# A three-helix binder against a Vagococcus post-transcriptional regulator

One glutamate stood out on the target, a post-transcriptional regulator from Vagococcus: the starting binder, an 84-residue miniprotein, held it with both an arginine and a tyrosine. Every structure and every effect on binding described here came from computation, with no experiment behind it.

Target sequence: MTNKLKWREAFLLRHSLKRKLKEFHRAGYLNVVETEMWDYLIEKKWKSSSDKTITEYKNDIKNIVINDFFDYQQLKAQVKNVDSFDFGDIQDLL

Starting binder: SEKEKMEKLKEKILEIAKQKPKSVPEYRAGIYILVSILRRAHPDKPPEVYSKMLNKLLNIYYQPYDSPQEIVDDIVAVIEKILN

Backbone model:
Amino acid sequence: MTNKLKWREAFLLRHSLKRKLKEFHRAGYLNVVETEMWDYLIEKKWKSSSDKTITEYKNDIKNIVINDFFDYQQLKAQVKNVDSFDFGDIQDLL
Amino acid sequence: SEKEKMEKLKEKILEIAKQKPKSVPEYRAGIYILVSILRRAHPDKPPEVYSKMLNKLLNIYYQPYDSPQEIVDDIVAVIEKILN
């Protein structure tokens, strides 16, 4: 965890994110939410970035692939929420 | 057997649905975890299967339901349809 967007960068990128969110919704992924898209970008795409231009950030948003997004959300949920949802009894399904 | 595994899954989902998810974020986390377990159990399925499953399961929370059993029945039905 090495890079967080400054307030001004997040402000400038907000429109690009909302546009990408609408694109996913129009493709039928109605339950994609903005907070999870920010988490994906900050933690997966941008955590080691330090000197991207605003154009490069906008391109990263534009190029989000839905399957990569969902892969991240599943991994994050397993790491962060194991104690909240005990599926341990069904591990033999694996 | 696959039938035995699915009945075990239904029982566990019902147990969790009665006790745990109180909010939209808690429900979403549970669904993400559930689908990750199913993905590990069925590694030969293409990734878009699980993206479709996630989208359908995440939508269930917003439906009008009279009981946790109805939610579980819909969750299981989605899983069965998509994996078969």

That glutamate was the target's E36. The site also included a loop at G28–V33, a helical face from N67 to N81, and a C-terminal stretch rich in hydrophobic and acidic residues. A script chose substitutions in the binder, and each mutant was compared with the parent sequence, meaning the best design up to that point.

## The central helix and its flanks

With I37M in helix 2 and N55R and Y62F in helix 3, predicted affinity fell. The binder's I37 had packed against the target's F87, I90 and L94, N55 had hydrogen-bonded to the backbone of target G28 and L30, and Y62 had only grazed target N31. A long arginine may have fitted poorly against that loop, but the mutant could not be placed reliably.

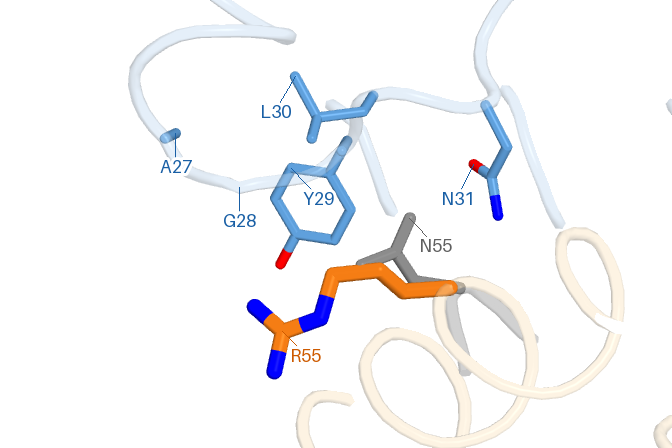
N55R beside target residues A27–N31, with the old side chain gray, the new one orange and the target blue. These views use one predicted model apiece and draw its polar contacts as dashes; some don't hold up in repeat predictions, and the text doesn't count them.

The predicted effect of L34N and R39Y, both in helix 2, was strongly negative. The binder's L34 had hardly reached target F87, whereas R39 had formed a salt bridge with target D71. No dependable pose emerged. Tyrosine cannot replace that charge, though a polar residue at 34 might also have unsettled the binder's core.

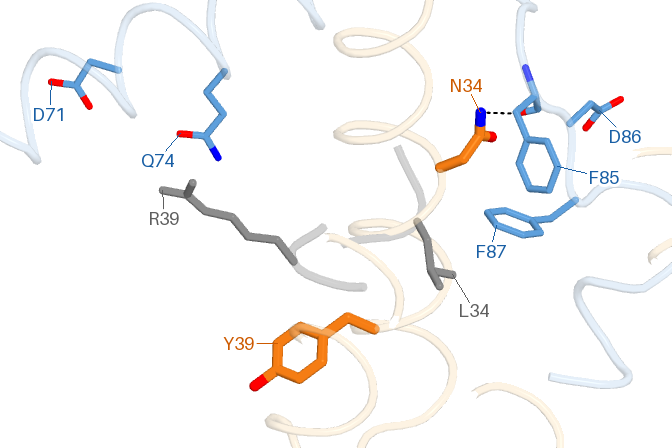
L34N and R39Y with target D71, Q74 and F85–F87.

According to the structural model, P21A in helix 1 left binding essentially unaffected. The proline had rested on target F85, and alanine made no lasting contact. The binder's Q19 picked up F85 and K12 packed on target D86, perhaps compensating. The parent sequence was kept.

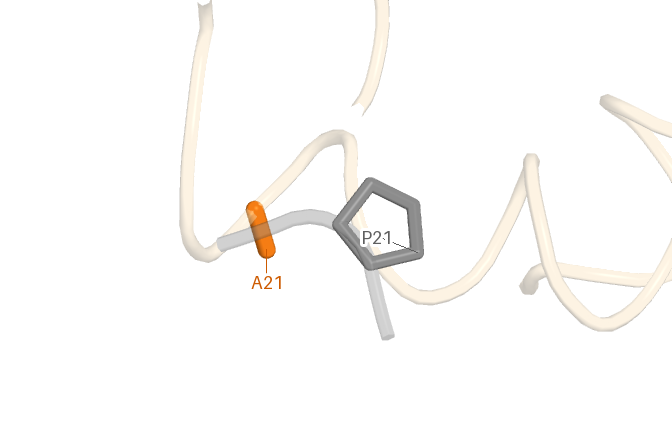
P21A, with the old binder laid onto the new pose and no target residue near enough to draw.

Grafting Y32F and R40S onto helix 2 of the parent sequence loosened its predicted grip. The binder's Y32 had hydrogen-bonded to target E36 while packing against F70, Q73 and Q74, and R40 had lain against target L94. Phenylalanine lacks the hydroxyl and serine lacks the reach, so either could explain the loss and the uncertain pose.

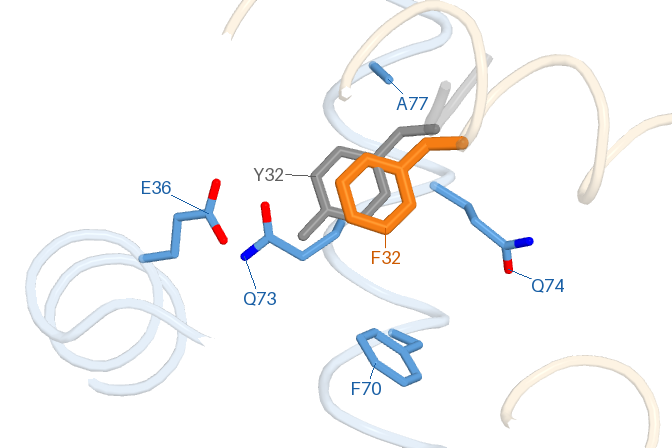
Y32F among target E36, F70, Q73, Q74 and A77.

Against the target, the Y32W and R39E mutant was predicted to perform far worse than the parent sequence. It had no trustworthy pose. Tryptophan may have been too bulky for the tyrosine's niche, and glutamate put a negative charge where arginine had paired with the target's acidic D71.

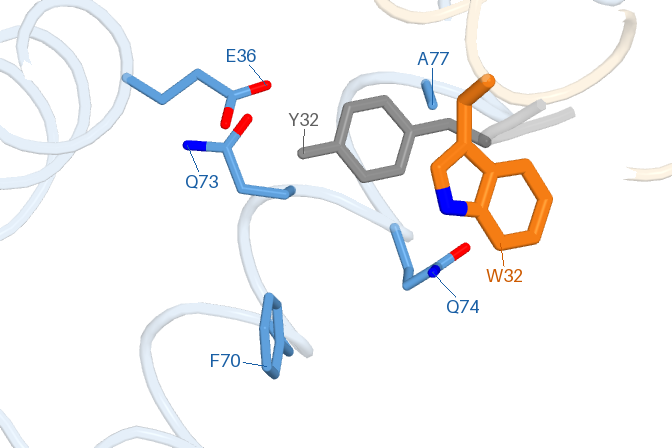
Y32W among target E36, F70, Q73, Q74 and A77.

## Around the target's E36 and Q74

With R28A alone, in helix 2, predicted affinity fell sharply. The arginine had formed a salt bridge with target E36, hydrogen-bonded to the backbone of N31 and packed on V33. Alanine can do none of this, and the model no longer settled on a pose, suggesting that R28 was an anchor.

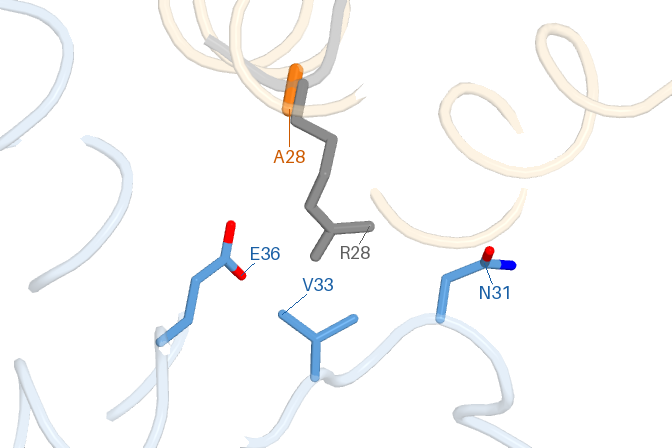
R28A laid onto the earlier pose, with target N31, V33 and E36.

The computed effect of Y32N, R40E and L54V on binding was strongly negative. The binder's L54, in helix 3, had shared target F70 and Q74 with Y32, so shortening both probably hollowed out that patch. Glutamate at 40 also brought acid toward the target's acidic tail. No convincing complex was found.

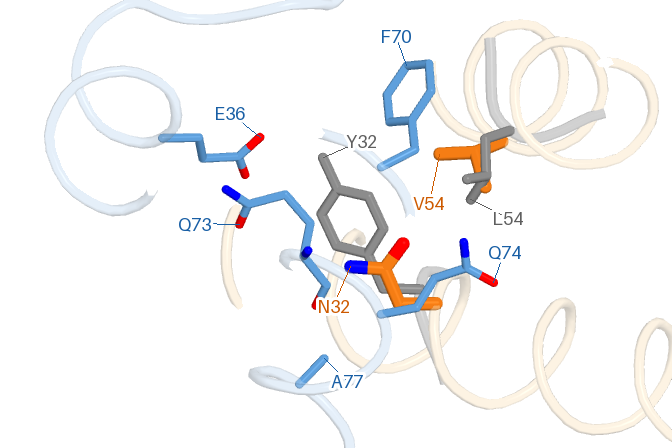
Y32N and L54V laid onto the earlier pose, with target E36, F70, Q73, Q74 and A77.

According to the structural model, V35L in helix 2 greatly decreased binding. The valine had only brushed target Q74, and the mutant's placement was uncertain, so contacts did not explain the result. Leucine may have disturbed the packing of the binder's own helices.

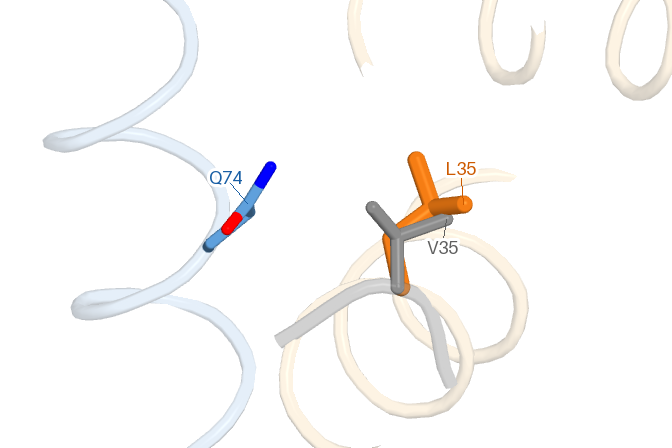
V35L near target Q74.

Introducing R40A, L54N and L58V into the parent sequence greatly loosened its predicted grip. These binder positions had covered target L94, the F70–Q74 patch and N31, respectively. Each replacement was shorter or more polar, and the combined loss of packing plausibly explained why no firm pose remained.

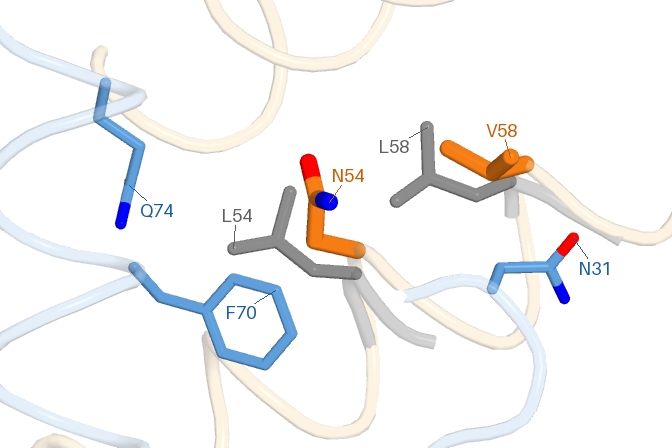
L54N and L58V laid onto the earlier pose, with target N31, F70 and Q74.

## The F87 loop and the helical face

Against the target, the mutant with K12L in helix 1 and E26K in helix 2 was predicted to perform far better than the parent sequence. The binder's K12 had formed a salt bridge with target D89 and a hydrogen bond to the backbone of D86. Leucine gave these up and packed on target F87, as did the binder's E15 and Q19. At 26, a glutamate that had scarcely met target F85 became a lysine paired with D86.

The exchange apparently suited a loop that sets an aromatic ring beside an acid, although neither substitution was tested alone. Both were carried forward.

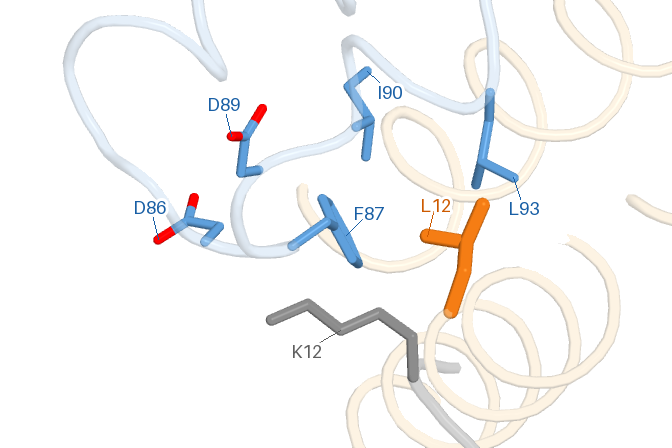
K12L with target D86, F87, D89, I90 and L93.

With A29S, S36E and L54F, predicted affinity dropped far below that of the new parent sequence. In helix 2, A29 had lightly touched target A77 and F87, and S36 had hydrogen-bonded to target Q74 and Q78. L54 had packed on target F70. Burying a charge at 36 or crowding F70 could have been costly, but no reliable pose was available to tell.

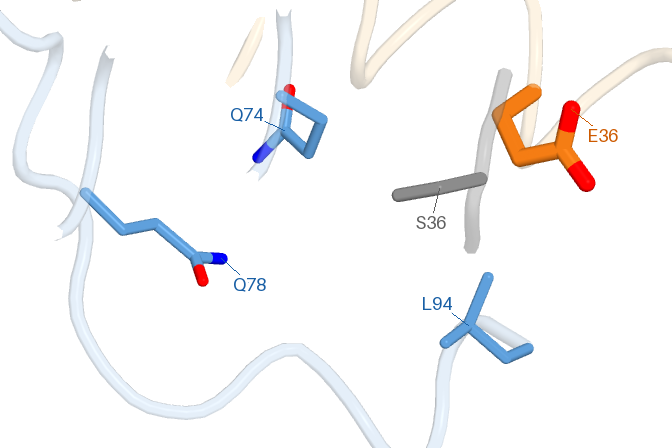
S36E with target Q74, Q78 and L94.

The predicted effect of R39K and L58E was strongly negative. Lysine kept the charge that had paired with target D71 but lacked arginine's broad hydrogen-bonding group, while glutamate replaced the leucine resting on target N31. The complex was poorly defined, and either change could have been responsible.

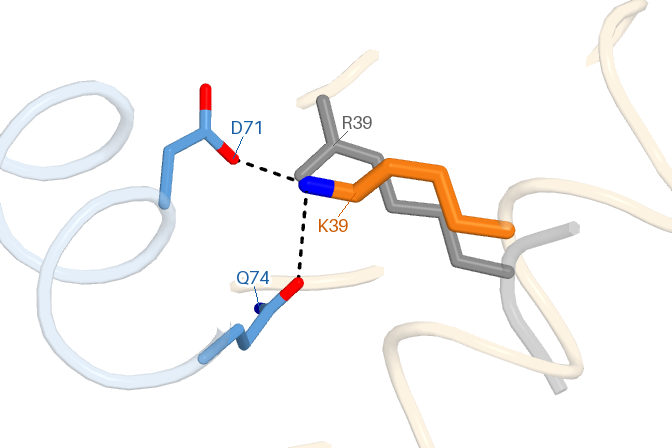
R39K with target D71 and Q74.

According to the structural model, S51N in helix 3 increased binding. Like serine, asparagine hydrogen-bonded to target N67 and packed on F70, but it also reached Y29. The binder's N55 left Y29 and gained a hydrogen bond to target N31. The slightly longer polar side chain seemed to bridge the target's helix and loop better, and S51N joined the parent sequence.

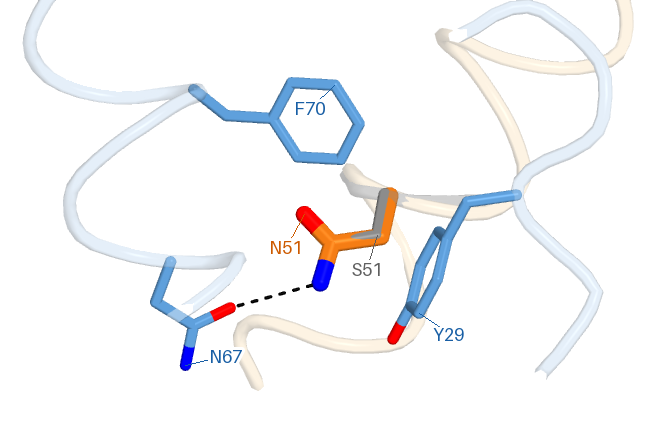
S51N with target Y29, N67 and F70.

Grafting Y32M and I33V onto the parent sequence weakened its predicted grip severely. Methionine could not reproduce the tyrosine's hydrogen bond to target E36. Valine trimmed the adjacent helix 2 isoleucine, which had touched target A77, Q78, N81, F87 and I90. Both losses may have contributed to the unresolved pose.

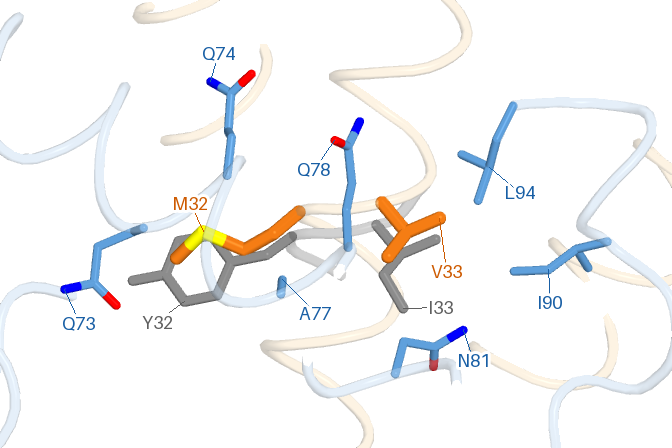
Y32M and I33V with target Q73, Q74, A77, Q78, N81, I90 and L94.

## The N31 loop and the C-terminal stretch

Against the target, the G30A, L54F and Y62R mutant was predicted to fare far worse than the parent sequence. In helix 2, G30 had just skimmed target F87, whereas alanine packed on F85. Phenylalanine at 54 kept target F70, and arginine at 62 hydrogen-bonded to target N31. However, the binder's Q19, K26 and I33 lost packing on target F87, D86 and I90, respectively. Disturbing that stretch may have outweighed the gains.

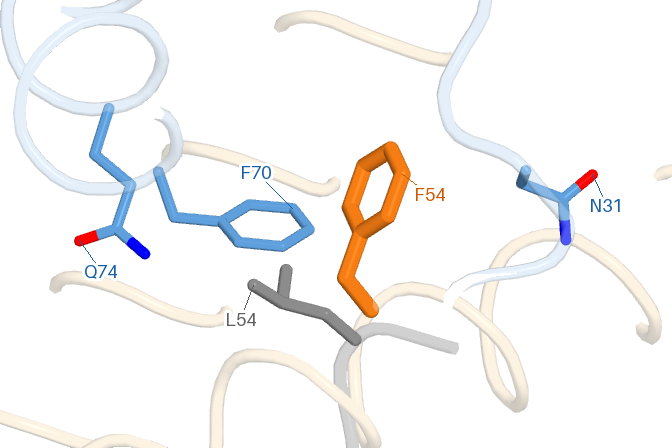
L54F with target N31, F70 and Q74.

With A29E, predicted affinity fell. Alanine had made only slight contact, while glutamate packed on target A77 and F85 and hydrogen-bonded to S84. Yet the binder's E15, I16 and Q19 all lost target F87, the latter two shifting to F85. The larger side chain apparently displaced the loop from a better arrangement.

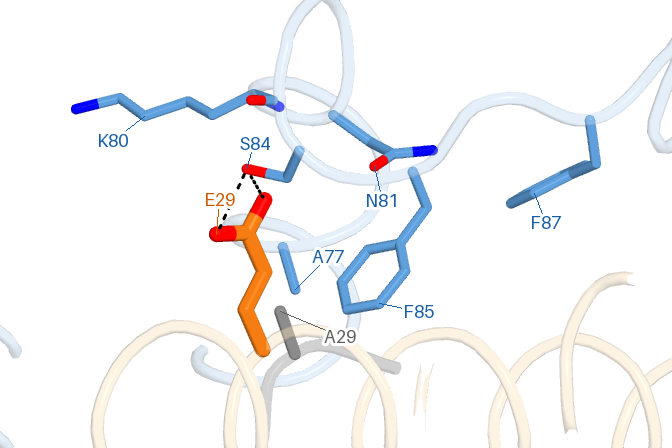
A29E with target A77, K80, N81, S84, F85 and F87.

The computed effect of I37E on binding was strongly negative. Isoleucine had packed on target L93 and L94; glutamate instead hydrogen-bonded to Q78 and Q91 and touched I90. The binder's K8 lost its salt bridge to target D92, and E15 and Q19 left F87. New hydrogen bonds seemingly could not repay placing a charge in a hydrophobic patch.

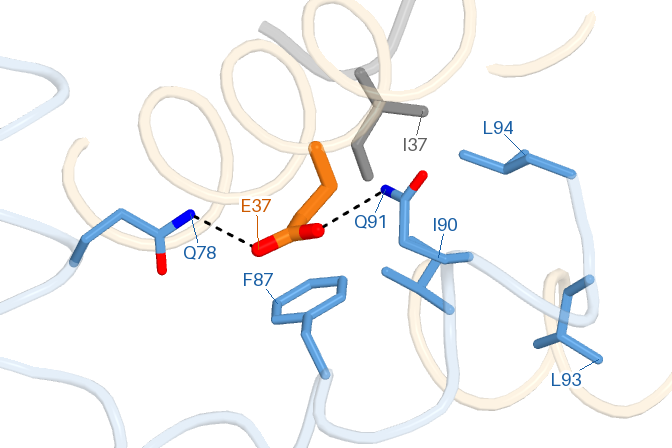
I37E with target Q78, F87, I90, Q91, L93 and L94.

According to the structural model, S36Y, N55D and N59G together increased binding. Tyrosine at 36 gave up serine's hydrogen bond to target Q78 but packed across Q74, Q78 and L94. Aspartate at 55 kept the bonds to target N31, added bonds to the backbone of L30 and N31, and packed on Y29. Position 59, in helix 3, remained marginal. A carboxylate suits exposed backbone amides and a ring offers broad packing, but their shares were not separated. All three were kept.

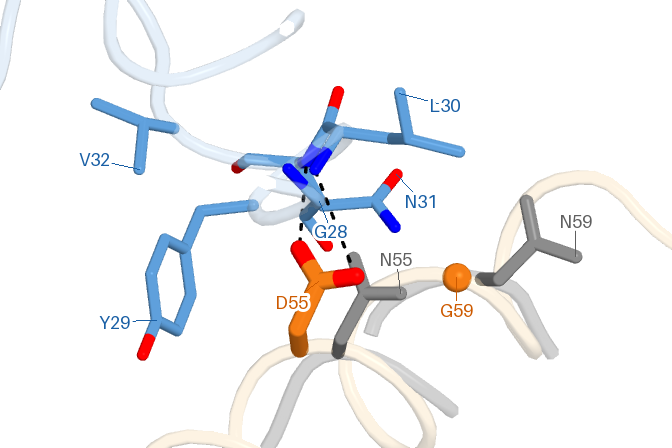
N55D and N59G along target G28–V32.

## What the target wants

The best design carried K12L, E26K, S36Y, S51N, N55D and N59G. It was predicted to bind far better than the starting binder, with a confidently modelled interface.

Final binder: SEKEKMEKLKELILEIAKQKPKSVPKYRAGIYILVYILRRAHPDKPPEVYNKMLDKLLGIYYQPYDSPQEIVDDIVAVIEKILN

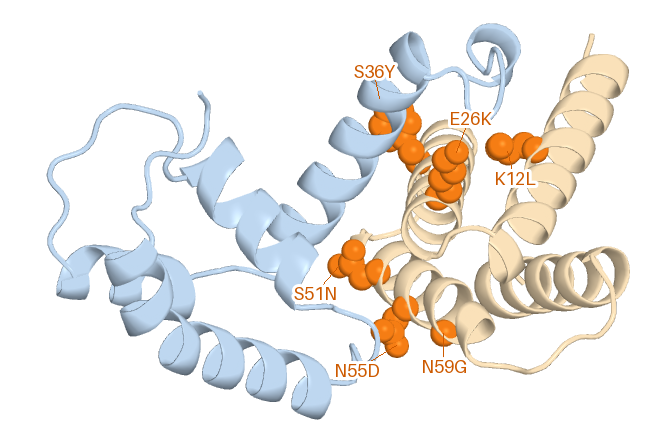
The final complex, with the target pale blue, the binder pale orange and side chains that differ from the start as orange spheres.

The predictions favored arginine at binder position 28 against target E36, and hydrophobic isoleucine at 37 against the target's C-terminal stretch. They also favored keeping Y32 beside target E36, R39 opposite D71, and I33, R40, L54 and L58 for packing, although these were only changed in combinations.

Around the target's F87 and D86, the predictions favored leucine at binder position 12 together with lysine at 26. Near the target's Y29–N31 loop they preferred asparagine at 51 and, as part of a combination, aspartate at 55, accompanied by tyrosine at 36 over target Q74 and Q78.

They disfavored truncating the binder's R28, placing glutamate at 29 or 37, and enlarging V35 to leucine. Mutants that gained hydrogen bonds while losing packing around the target's F87 were consistently predicted to bind less well.